# Fitting a minibinder to a DUF945 protein

A helical tryptophan, flanked by the starting binder's phenylalanines, stands out in a largely hydrophobic site on the target, a DUF945 domain-containing protein from Methylococcaceae. All structures and binding changes here are computed, not measured.

Target sequence: MKFALSAVALALFGTFSPISQAQALNLPLQLDYGLIAKLVTNSLYTGAEHTADLWQDGAKCSYLKLANLKINGQAEQIRLTNDVQVQFGTKLGGQCVTVLKWQGVLETLQKPTLNADHSVLSLPVTQATAYDQQGHQVNISQLQDLLKRVVEPKLAGLSIDLNRLHGDMERNVSTWLPKTEAAQLSQWLNTLTINSAAANDQGIALQLGLDAPASTPAQAPSLALTASEQKQWQVIWKQWQGLLAKAINGLGKDQQNQALQTTLTAMLHESNTAFQAGLTAKNTTDNDPVREFFSHSWTTLTPQLKAFSQDLPGLEGFNYLGAIAATDVLYELDTKAAPLGITLSSDGLRKLARLLIAGKQQRT

Starting 75-residue minibinder: DDDDEEELERFMDRDLDSGNSKSAILVVIAFFFSLAFFFVFGSNSNSYSSASSFFRFLRFFLKFVRAFDKSRRRR

In silico complex, binder last:
Amino acid sequence: MKFALSAVALALFGTFSPISQAQALNLPLQLDYGLIAKLVTNSLYTGAEHTADLWQDGAKCSYLKLANLKINGQAEQIRLTNDVQVQFGTKLGGQCVTVLKWQGVLETLQKPTLNADHSVLSLPVTQATAYDQQGHQVNISQLQDLLKRVVEPKLAGLSIDLNRLHGDMERNVSTWLPKTEAAQLSQWLNTLTINSAAANDQGIALQLGLDAPASTPAQAPSLALTASEQKQWQVIWKQWQGLLAKAINGLGKDQQNQALQTTLTAMLHESNTAFQAGLTAKNTTDNDPVREFFSHSWTTLTPQLKAFSQDLPGLEGFNYLGAIAATDVLYELDTKAAPLGITLSSDGLRKLARLLIAGKQQRT
Amino acid sequence: DDDDEEELERFMDRDLDSGNSKSAILVVIAFFFSLAFFFVFGSNSNSYSSASSFFRFLRFFLKFVRAFDKSRRRR
């Protein structure tokens, strides 16, 4: 939960320029069921055998545990299934005497629901059904009481609260933004809302509302790099390629990483061609090779990185899913905010390249 | 400045030398995300007057994601 909102905040860092004219933006963000499962597992399934130990009586003779969480979509709601184990007992002579022990499956349907001011998304339970091991619905009065009093509130307690994250984001941005820009970002983040939330087959689809800052009116395009600048760039870029190639080569030590290594290797090679074209072309406005490179690379990489991350056990891979969410938001800004001059372009490459060249010359 | 770049390179080398494939994937993703970030906003922002901002952002992003992994292990 904090991770998904942190990914949004990272994407928004690039919009900290002074605001001259705000424009309302609608940014899609999807929380895939793999990510939701990792969040639920982290907050509830903390028991010794990866169980959610939701209730125990004072004598420790009665308990309710969930296990083997599965999440999918059903009719615009999320469907959670759990193996459930419940025991009711009483303590006699220092020992527990079991009165009832039952095992089965709990199914809950939960509807993504926004509060009145759209600052909080919650997952209230709309239906809870217990099944025996043969799939028949059961109505055990003591179990139904526990479901209503204990289990449903805990399953519904997963929420996204934009007001709680605002202070955390201010602390994090201060590490790299000047004070004035950090204050402007804070004011801008105050416009963040959840316009809508709906479950689909793949996850919870959010539409985030934001009054994006208008950037300065479009500046003149950056000139193509001169031959001298191109030589200096190639020295810098080859050094970074060495670090990236080292990282990618390390992936090949594990057979399960071979598809990802192949994709990242191709992406690194394609970046050479695309960036050289973006730095030297006379006209990049119609077919920007830098923009096309990132669009192609992201389309190819995302499904592989999602599959890799979702197949990892427990909370492993959680940070990759957050990086995907951050990148998706950045590309939606590129798509939605281009009239404001917020677009992925070769002009940005040229400006960064010149900054890097200037930094190296001052230090050689 | 160049001090920020050198600090970032040492930070990335430590992660890569550990042989952890998960850290290697993060390094590559963080690098290209940071490039995309600056290519989107560098064309229309007066806030980026030096290369230091790029290196600080990349280091911040790597630290932020790495902190999630450490917090998980304490549970």

Every replacement is made in the binder, and each variant is compared with the parent sequence, the best design so far.

## Variant 1

Binder S21 grazes the target, Y48 touches target F16, and K22 contacts target L312 and Y320 and forms a salt bridge with E316. Would S21P+K22D+Y48S strengthen binding?

Result: No, it is predicted to weaken, and no reliable pose emerges. Aspartate may repel E316 and proline may disturb helix 2, but the replacements cannot be judged separately.

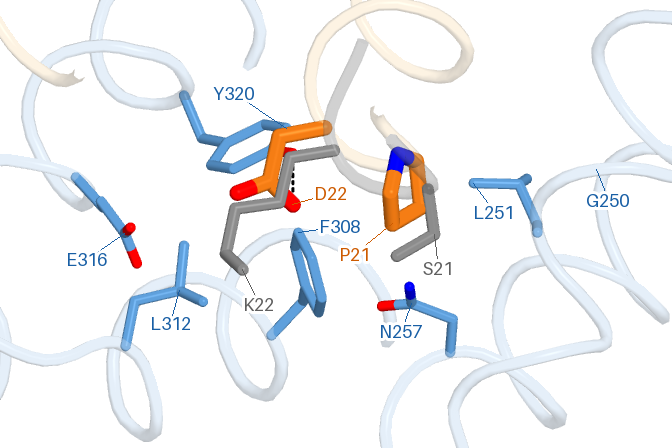
K22D and S21P near target L251, E316 and Y320, with old side chains gray, new ones orange and target residues blue. These views use one predicted model apiece and draw its polar contacts as dashes; the text follows the consensus of the predictions, so the two can differ.

## Variant 2

In binder helix 2, F37 rests against target F13 and G14. Does F37G damage binding?

Result: It does; modelled binding suffers. Glycine makes no lasting contact, and the salt bridge from binder D17 to target K246 disappears. Removing the side chain probably costs both packing and helix stability.

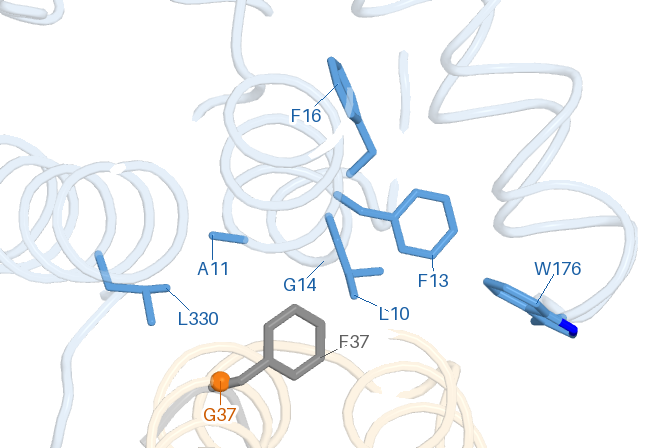
F37G near target F13, G14 and L330.

## Variant 3

Binder loop residue N46 hydrogen-bonds to target Q219. What verdict would you give N46P?

Result: Neutral; predicted binding is flat. Proline loses the hydrogen bond and finds no steady partner, suggesting that this bond contributes little. The parent sequence stays.

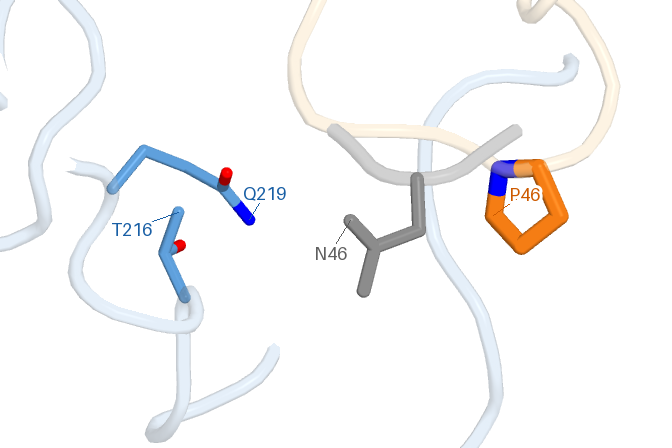
N46P near target T216 and Q219.

## Variant 4

In binder helix 3, F64 lies against target S6 and L10. Is F64L an improvement over the parent sequence?

Result: No, it is predicted to be on par and is not kept. Leucine touches target F3 instead, so a smaller hydrophobic side chain seems adequate.

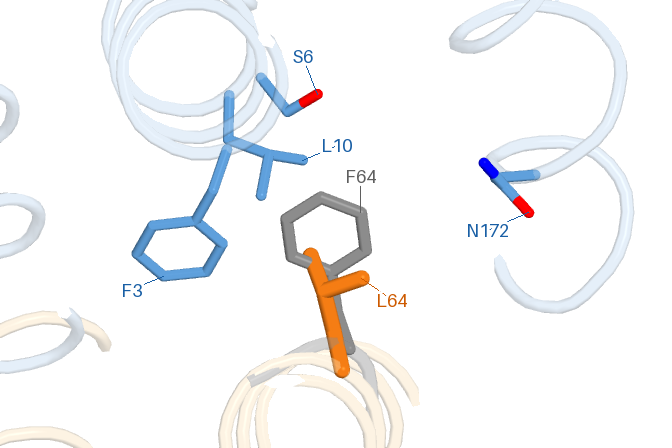
F64L near target F3, S6 and L10.

## Variant 5

Binder F41 in helix 2 touches target G14, T15, L330 and I342. In helix 3, F54 meets target W240 and L352, and R56 meets target W176. Is F41S+F54N+R56Y a gain or a loss?

Result: A large predicted loss, with no dependable pose. Trading aromatic rings for small polar groups plausibly strips away hydrophobic packing, though no single replacement can be blamed.

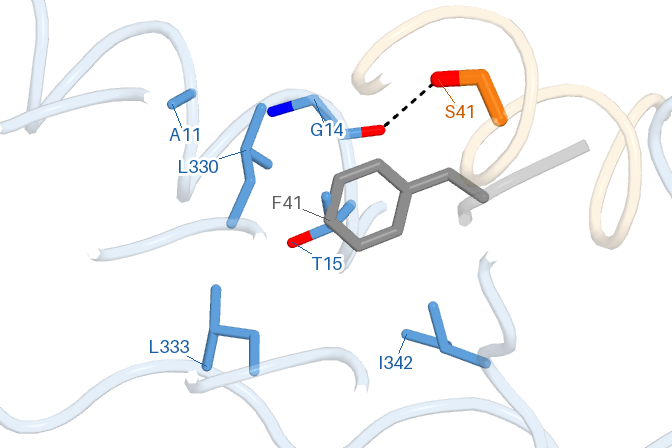
F41S near target G14, T15, L330 and I342.

## Variant 6

Binder F41 has those same partners, while in helix 3, F55 contacts target W240 and L356, and F61 contacts target L10. Does F41V+F55V+F61K reduce affinity?

Result: Yes, it reduces predicted affinity, and the binder's placement becomes uncertain. The valines may be too short, or lysine too polar beside leucine; their effects are not isolated.

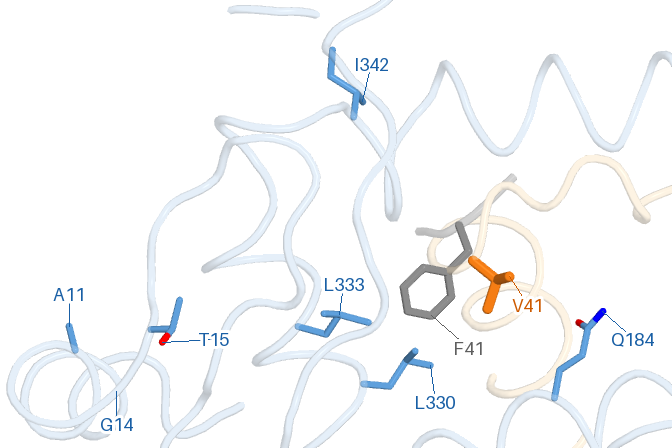
F41V near target G14, T15, L330 and I342.

## Variant 7

Binder A24 in helix 2 touches target A247, V65 in helix 3 touches target N319, and loop residue S71 has no stable partner. Would A24L+V65F+S71K strengthen binding?

Result: Yes, it is predicted to get stronger, and all three replacements carry forward. L24 spans target A247 and G250. F65 lies against target N319 and A323, with a backbone hydrogen bond to N319, while K71 remains free. Larger hydrophobic groups may fill space beside the target's small alanines and glycine, but the credit belongs to the combination.

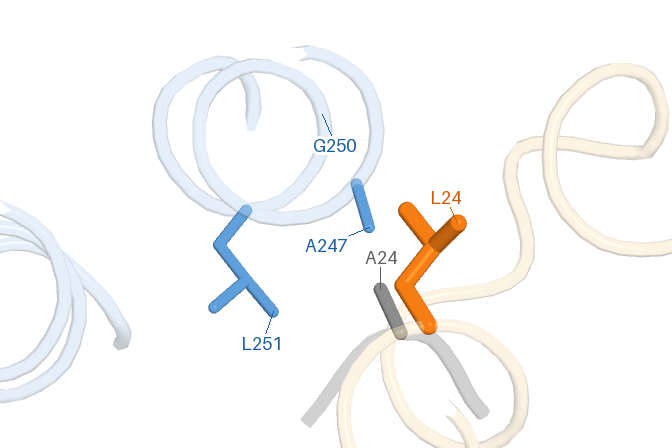
A24L near target A247, G250 and L251.

## Variant 8

Binder E5 in helix 1 now forms a salt bridge with target R363, and loop residue N44 hydrogen-bonds to the backbone of target G341. F39 in helix 2 sits among target F275, V290, F294, G348, L349 and L352. Does E5L+F39Q+N44T damage binding?

Result: It does; computed binding suffers. L5 meets target W240, and T44 only skims the surface. Q39 keeps target G348 and L349 and hydrogen-bonds to the S345 backbone, but loses its aromatic partners. These contacts do not reveal which replacement is responsible.

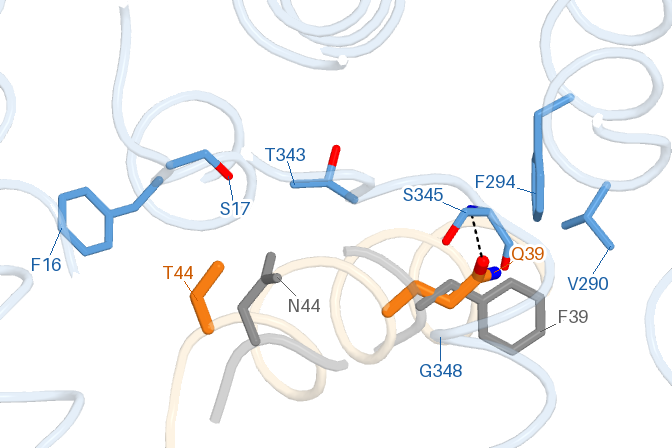
F39Q and N44T near target F16, F294, S345 and G348.

## Variant 9

In the parent sequence, E5 still pairs with target R363. What is your verdict on E5T?

Result: Favourable; predicted binding goes up, and T5 is kept. Threonine both hydrogen-bonds to and nestles against target Q239 and W240. Its hydroxyl and methyl groups likely suit this partly polar, partly aromatic patch.

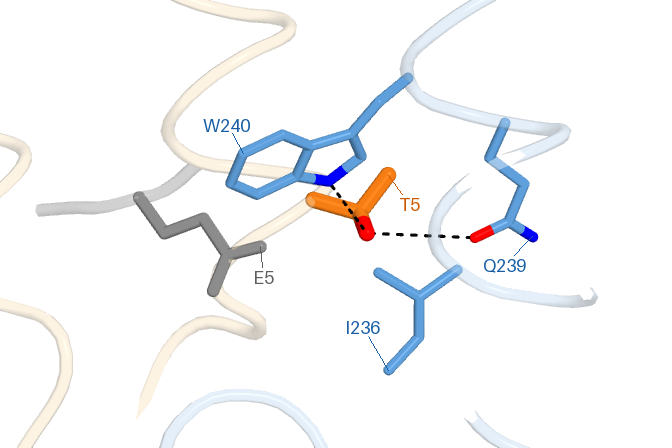
E5T near target I236, Q239 and W240, with the old binder laid onto the new pose.

## Variant 10

Binder D13 in helix 1 has no persistent contact with the target. Is D13E an improvement?

Result: Yes, a predicted improvement, and it joins the parent sequence. E13 also lacks a steady partner, so its own contacts do not explain the gain. Neighbouring M12 now touches target L243, which may indicate an indirect effect.

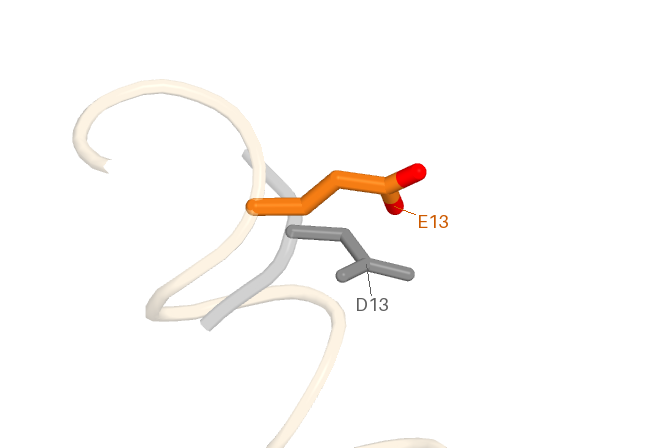
D13E, with no target residue close enough to be drawn.

## Variant 11

Binder F39 still occupies the pocket that includes target F275, V290 and F294. Is F39S a gain or a loss?

Result: Seemingly neither; the prediction is a wash, and F39 stays. Serine hydrogen-bonds to the backbone of target S345, while binder F54 regains contact with target L352. Together these may offset the ring's lost packing.

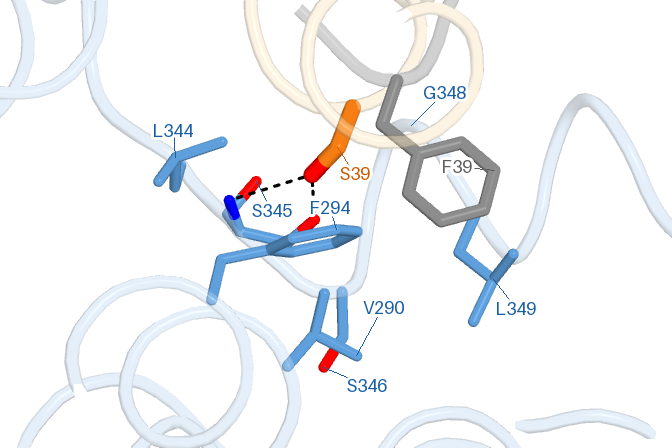
F39S near target V290, F294 and S345.

## Variant 12

Binder loop residue S43 lightly brushes target Q219, D347, G348 and K351. Does S43A reduce affinity?

Result: No, expected affinity stays about the same. Alanine rests against target D347, and the hydroxyl appears dispensable. The replacement is not kept.

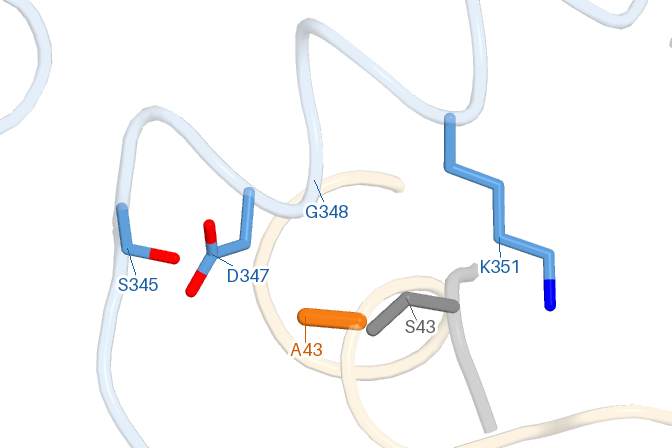
S43A near target D347, G348 and K351.

## Variant 13

Binder L35 in helix 2 leans on target F275. If the binder carried L35R, would binding get stronger?

Result: No, it is predicted to weaken sharply, leaving no trustworthy pose. A long, charged arginine is probably costly to bury in these hydrophobic surroundings.

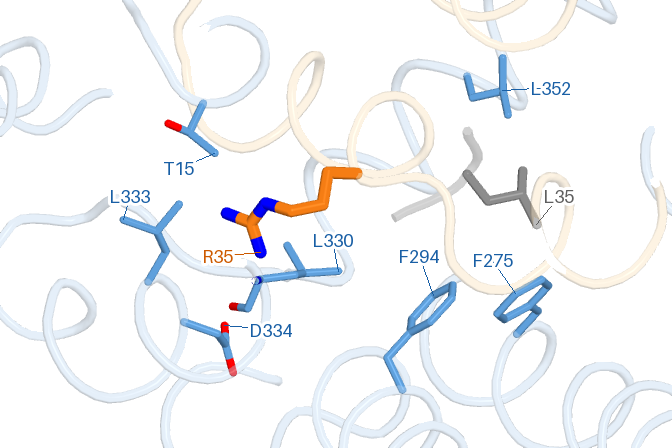
L35R near target F275, F294 and L330, with the variant laid onto the earlier design's pose.

## Variant 14

Binder F39 retains its pocket, from target F275 and V290 across to L352. Does F39H damage binding?

Result: It does; predicted binding suffers greatly. Histidine touches target F294, L344, S345, G348 and L349 but loses F275, V290 and L352. Binder K22 also loses its salt bridge to target E316. Histidine may bury a polar ring without the compensating hydrogen bond that serine and glutamine make.

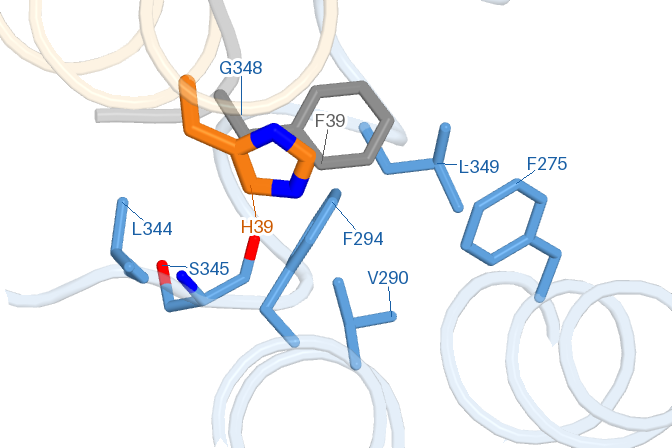
F39H near target F275, F294, L344 and S345.

## The final design

The best design carries E5T+D13E+A24L+V65F+S71K. It is predicted to bind far better than the start, with a confidently modelled interface.

Final sequence: DDDDTEELERFMERDLDSGNSKSLILVVIAFFFSLAFFFVFGSNSNSYSSASSFFRFLRFFLKFFRAFDKKRRRR

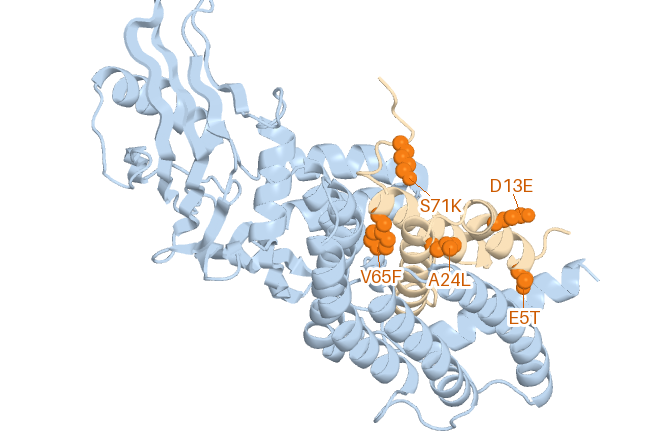
The final complex, with the target pale blue, the binder pale orange and side chains that differ from the start as orange spheres.

## What this target wants

The predictions favour a hydrophobic binder helix 2, with F31, F32, F33, L35, F37, F39 and F41 against the target's nonpolar surface. From helix 3, F54 and F55 meet target W240, which also accepts a small hydrogen-bonding threonine at binder position 5. L24 and F65 are favoured as a set with K71, and glutamate at 13 helps for unclear reasons. Binder K22 offers a positive charge to target E316.

Binder positions 43 and 46 tolerate alanine and proline respectively, 64 accepts leucine, and 39 accepts serine. The predictions argue against arginine at 35, glycine at 37 and histidine at 39. They also disfavour the combinations that remove several interface phenylalanines or include a charge reversal at 22.